A phenylalanine on a helix, with an arginine right beside it, marked the surface we will be looking at. It belonged to our target, a nucleotide-binding protein from Methanomicrobiales. Every structure and binding outcome here was computed, and none was measured in an assay.

Here is the target: MAPDRNGNPHRVVILLDTNALLIPSRSGVDIFTGLLEMVGAFEPVVPAEVVSELHGLAQGRGKSAAAARFGLTLTSRCRILPKRDEEVPVDEIISLHAGELNCPVLTNDRQLKERLFEEGVPVIVLRNQKRLELIRK

And here is the starting design, a 70-residue minibinder: EEEYYDFFETAKSMFETLLRKARNISDPERRSEYYENAQFYFEQMLDIAEEEFEERMEERKKRKKKKKKK

Predicted starting complex, target first:
């Protein structure tokens, strides 16, 4: 079931991690427009654990906290995936969801990129602080 | 404060960029999607402005309450 130009239920699902949601504040790149240009109409999804992580980051002060607060507003445009029962790190939560949804993940976290690439999950990265790029095995 | 301005300026930058890109889109349906994204960021700008206004009004209420305290 391929995505359709008019945004029908066949839209590409793209999973966003914490790092991805920090991109707009840190790089000035609108990730939603970047994804729209790359894949057309899509459905952004965010695990509940990522939202929790953003809330934790937002408690502090400075640019990191400000970026997290902006990232939280971006989640209002996303479908929030239910919290999982597994007590594992967020990186593993992301791998589990990506596998179950069979979807790409947008992240610039080096360790998560390497893990997902090894698992055969397509990864979208921000290149040169300006352009999103899809990488896959 | 600095966090407020960073948030607002980020939203403003996204909004302006989306409007500029939309002018170069010939497909009306795709162009509409860019305008919808721009509208989201404009709404964030308005929400930030409203929050600032409410904070100022709450500070005014605290000052009036303090003056009337016995």
């Amino acid at each position: 079931m391929a995505p359709d130009r008019n945004g029908n239920p066949h839209r590409v699902v793209i999973l966003l991690d914490t790092n991805a949601l920090l991109i707009p504040s840190r790089s000035g790149v609108d990730i939603f427009t970047g994804l729209l240009e790359m894949v057309g109409a899509f459905e952004p999804v965010v695990p509940a654990e990522v939202v929790s992580e953003l809330h934790g980051l937002a408690q502090g002060r400075g640019k990191s906290a400000a970026a997290a607060r902006f990232g939280l507003t971006l989640t209002s445009r996303c479908r929030i995936l239910p919290k999982r029962d597994e007590e594992v790190p967020v990186d593993e939560i992301i791998s589990l969801h990506a596998g179950e949804l069979n979807c790409p993940v947008l992240t610039n976290d080096r360790q998560l990129k390497e893990r997902l690439f090894e698992e055969g999950v397509p990864v979208i990265v921000l290149r040169n602080q300006k352009r999103l790029e899809l990488i896959r095995k | 404060e600095e966090e407020y301005y960073d948030f607002f300026e980020t939203a403003k930058s996204m909004f302006e960029t989306l409007l500029r890109k939309a002018r170069n889109i010939s497909d009306p349906e795709r162009r509409s999607e860019y305008y919808e994204n721009a509208q989201f960021y404009f709404e964030q700008m308005l929400d930030i402005a409203e929050e600032e206004f409410e904070e100022r009004m709450e500070e005014r209420k605290k000052r009036k309450k303090k003056k009337k305290k016995k």

Each variant was made from the best design so far, which I will call the baseline.

We begin with M14F, in the binder's first helix, which was predicted to bind better. The starting design had no reliable placement on the target, whereas F14 settled against target P24, G28, V29 and D30. A broad, rigid ring probably suited this mostly loop surface better than a flexible methionine. This became the baseline.

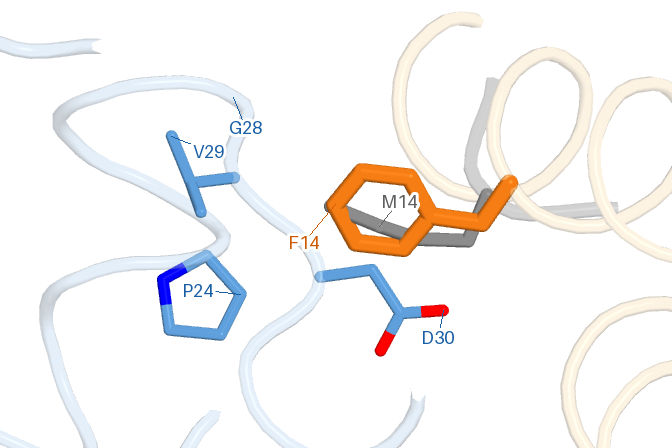
M14F beside target P24, G28, V29 and D30, with the old side chain gray, the new one orange and target residues blue. These views use one predicted model apiece and draw its polar contacts as dashes; the text counts only contacts that most of the models share.

The effect of K21H+E36N was a large drop in predicted binding. Binder K21 had formed a salt bridge with target E37, while binder E36 only grazed target R77. The variant could no longer be placed with confidence. Histidine, shorter and mostly neutral, may have broken the bridge, but the mutations were not separated. Neither was kept.

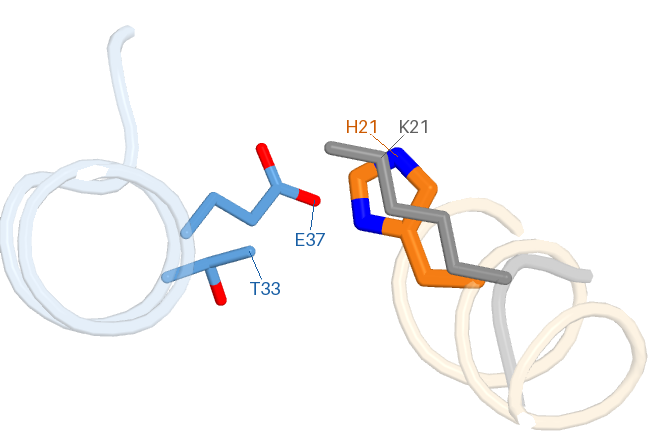
K21H, laid onto the earlier design's pose, near target T33 and E37.

Under N37L, in the second helix, modelled binding was greatly improved. The asparagine had hydrogen-bonded to target R77; leucine rested against both R77 and F32, suggesting that this spot rewarded nonpolar packing. The first helix also rearranged its contacts, with binder E3 pairing with target R69, and binder F7 and T10 meeting target F70. N37L was carried forward.

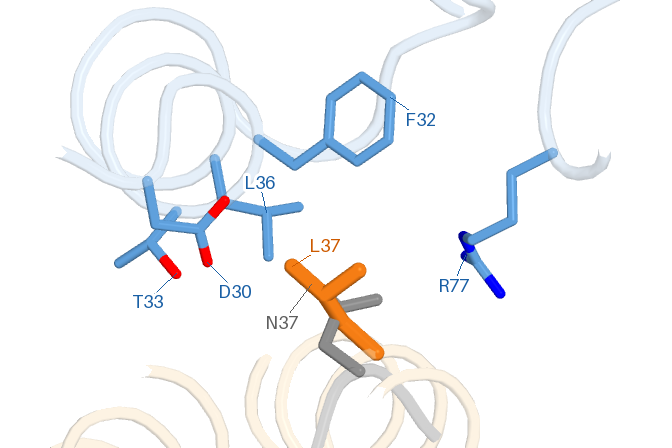
N37L among target D30, F32, T33, L36 and R77.

Relative to that baseline, A11L+E36S made a better predicted binder. Alanine had scarcely reached target F70, and the longer leucine packed against it. Serine turned glutamate's glancing contact with target R77 into a hydrogen bond. Either change could have helped, and both joined the baseline.

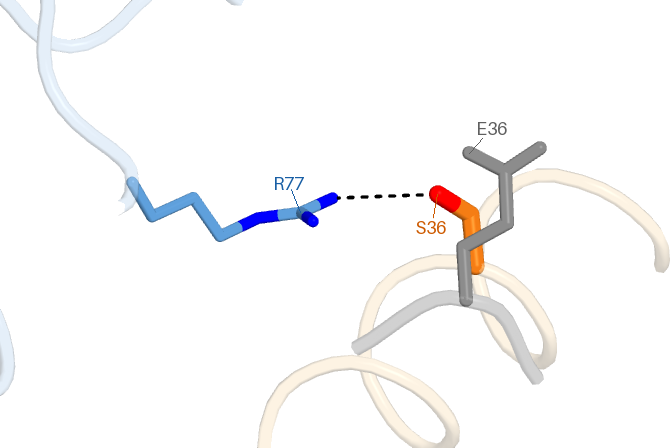
E36S next to target R77.

E33P+F40R strongly disfavored binding in the prediction. Binder E33 had bridged to target R11 and leaned on L36 and A41; proline lost the bridge and most of that packing. Binder F40 had covered target L74 and R77, whereas arginine kept only R77. Proline can disturb a helix, and neighboring arginines can repel, so either might have been responsible. The baseline stood.

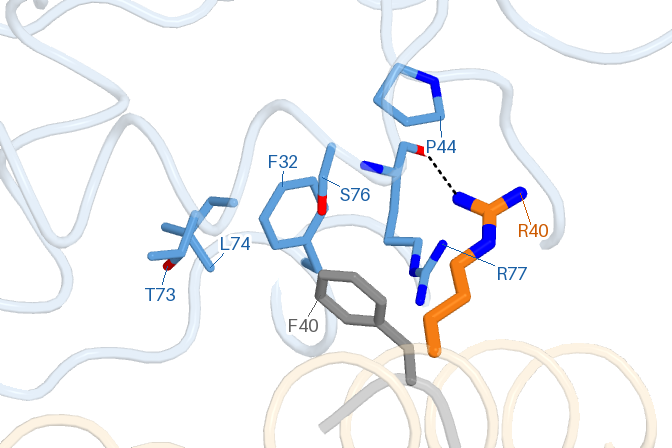
F40R with target F32, P44, T73, L74, S76 and R77.

The complex bearing F14L was expected to be far looser. Phenylalanine had by now spanned target P24, G28, V29, D30 and F70, but leucine reached only D30. Recall that methionine also did worse here. Being hydrophobic was apparently insufficient without the breadth of a ring, and F14 stayed.

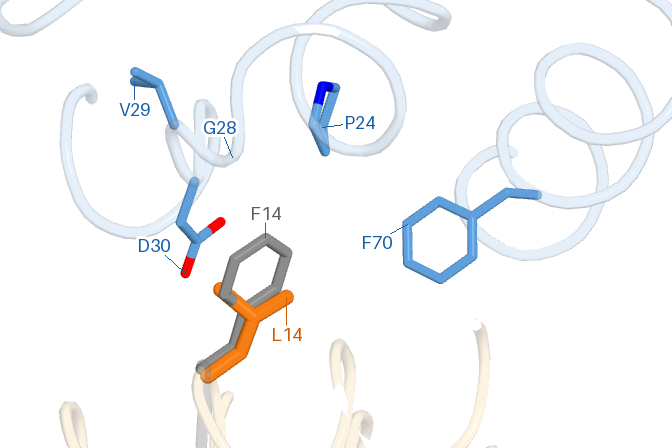
F14L with target P24, G28, V29, D30 and F70.

With T10I, predicted binding was comparable to the baseline's. Isoleucine kept threonine's contact with target F70 and added S25. Elsewhere, binder Y4 gained packing, while binder E3 lost its salt bridge to target R69. Gains and losses may have cancelled, and the mutation was not adopted.

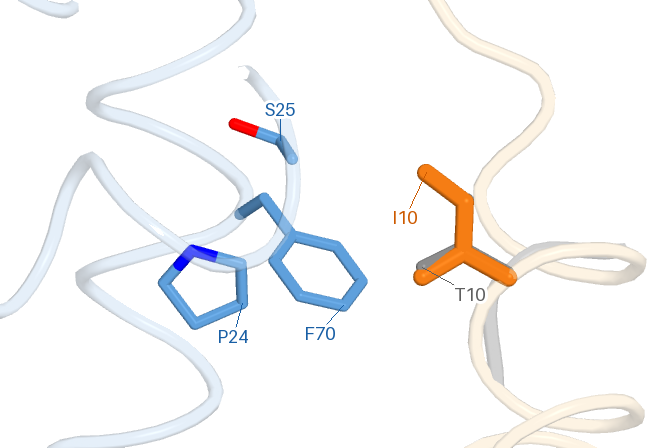
T10I near target P24, S25 and F70.

E29V had little effect on computed binding. Neither glutamate nor valine held a steady contact with the target, so there was presumably little to gain or lose. The baseline was unchanged.

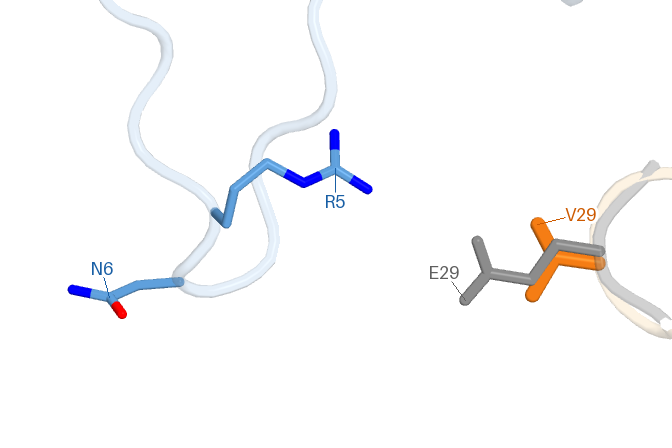
E29V shown with target R5 and N6.

Under Q44L, predicted binding was preserved. Glutamine had brushed target T73 and S76, and leucine sat more fully against T73. Binder F40 and Y41 also reached target F32, although binder K21 left target T33. The added packing brought no clear benefit, so Q44 remained.

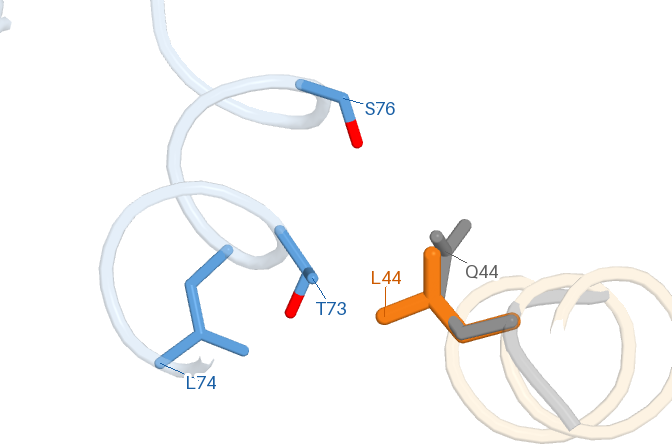
Q44L beside target T73, L74 and S76.

E33Q+L37F gave a roughly equivalent binder in the model. Glutamine exchanged the salt bridge to target R11 for a hydrogen bond to the backbone of target F42, and binder E29 took over R11. Phenylalanine kept leucine's contacts with target F32 and R77, lost T33, and reached L36, F42 and P44. There seemed to be room for a ring, but the pair was not kept.

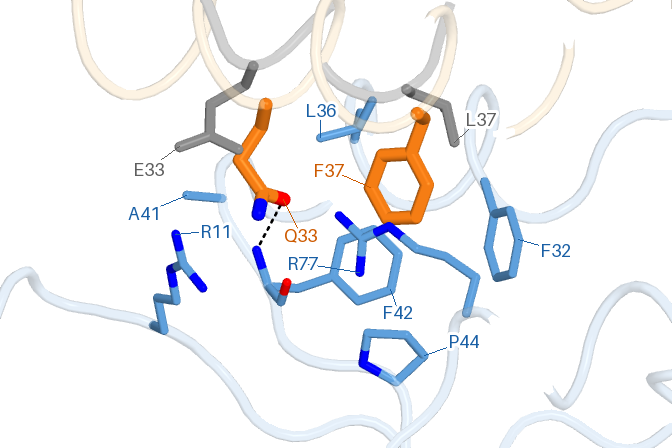
E33Q+L37F among target R11, F32, L36, A41, F42, P44 and R77.

E33D had an essentially neutral influence on predicted binding. The shorter acid lost the bridge to target R11 and only skimmed L36 and A41, which suggests that those contacts contributed little. The baseline retained E33.

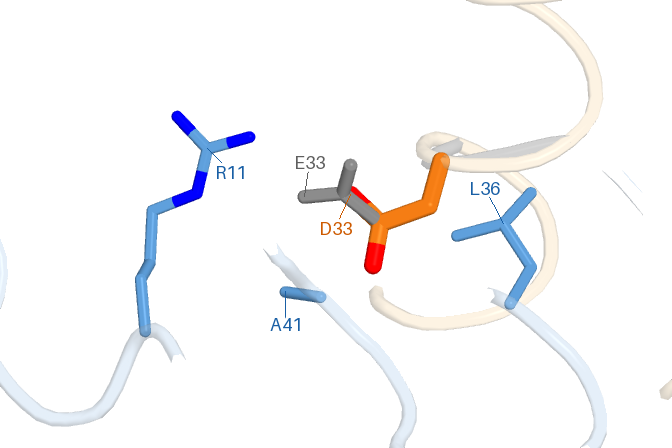
E33D near target R11, L36 and A41.

The complex bearing Y34K was predicted to be much looser. Tyrosine had lain against target L36 and E37, and with lysine no dependable binding arrangement emerged. You might have expected lysine to pair with that glutamate, but it apparently could not replace the ring's packing. Y34 stayed.

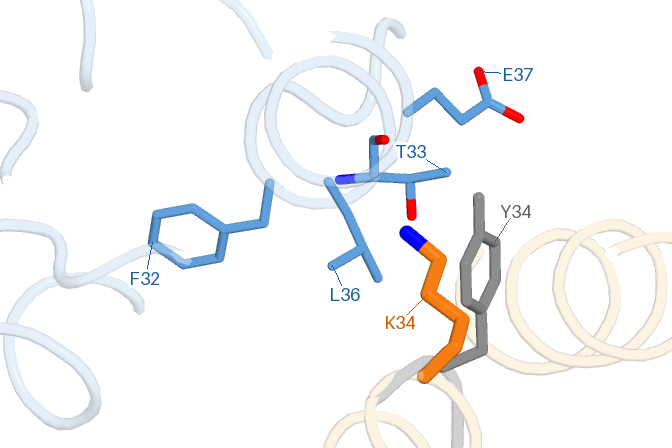
Y34K, laid onto the earlier design's pose, with target F32, T33, L36 and E37.

When Y41W was made, modelled binding was poorer. Tryptophan kept tyrosine's hydrogen bond and packing with target D30, and added F32 and L74. However, binder T10 and F14 lost target F70, and binder F7 lost target R69. The bulkier ring may have nudged the first helix away, and the variant was dropped.

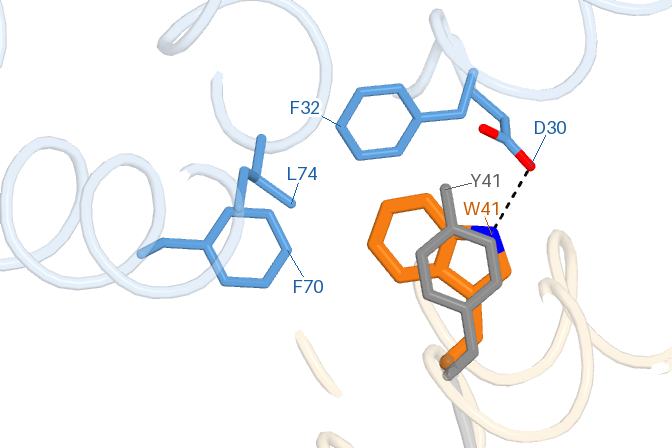
Y41W with target D30, F32, F70 and L74.

The computed effect of T10I+E16D was about neutral. Isoleucine again added target S25 to F70, and binder E3 again lost its bridge to target R69. Binder position 16 made no lasting target contact with either acid. Neither mutation was carried forward.

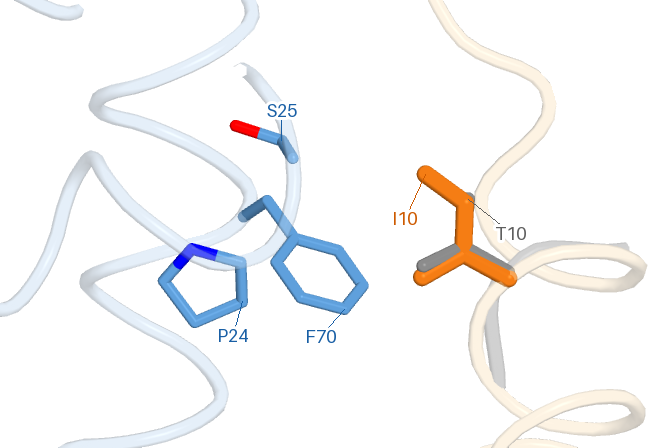
T10I alongside target P24, S25 and F70.

Under E33L, predicted binding held about level. Leucine kept the packing against target L36 and A41 but could not bridge to R11, further evidence that this charge pair was dispensable. The baseline stayed as it was.

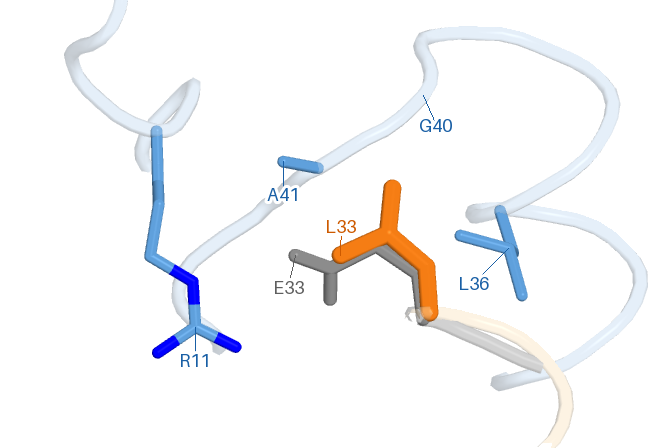
E33L beside target R11, L36, G40 and A41.

Relative to the baseline, L11Q+E29A made a comparable predicted binder. Glutamine lay against target F70 as leucine had, and binder position 29 still had no steady partner. Reach may therefore have mattered more than hydrophobicity at binder position 11. The pair was not adopted.

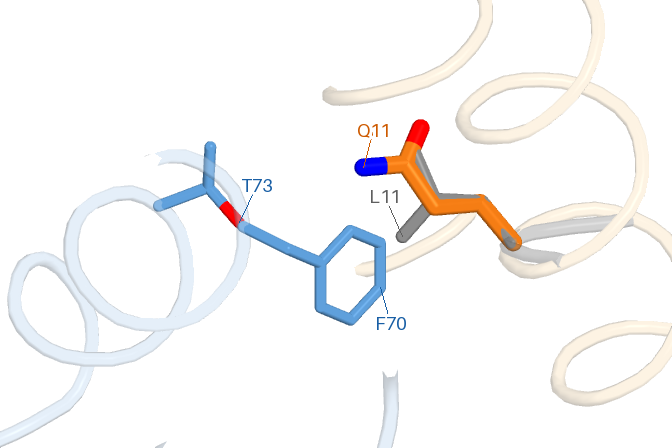
L11Q near target F70 and T73.

The best design overall thus carried A11L+M14F+E36S+N37L. It had a confidently modelled interface and was predicted to bind far better than the start.

Here is its sequence: EEEYYDFFETLKSFFETLLRKARNISDPERRSEYYSLAQFYFEQMLDIAEEEFEERMEERKKRKKKKKKK

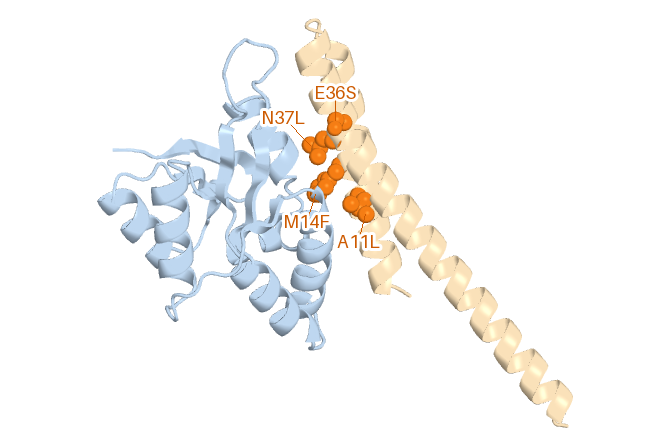
The whole final complex, with the target pale blue, the binder pale orange and side chains that differ from the start as orange spheres.

So what did this target want? On the binder's first helix, the predictions favored an aromatic ring at position 14, spanning target P24, the loop from G28 to D30, and F70. Binder F7, T10 and a side chain longer than alanine at 11 also gathered around that target phenylalanine. On the second helix, they favored a sizeable hydrophobic residue at 37 against target F32 and R77, tyrosine at 34 against target L36 and E37, and tyrosine at 41 beside target D30. Binder K21, S36 and F40 looked worth keeping, although, like position 11, they were changed only in pairs.

The predictions argued against leucine or methionine at binder position 14, asparagine at 37, lysine at 34 and tryptophan at 41, as well as K21H+E36N and E33P+F40R. They tolerated the mutations tried at 10, 16, 29 and 44, and those other than proline at 33, but extra contacts there brought no clear predicted gain.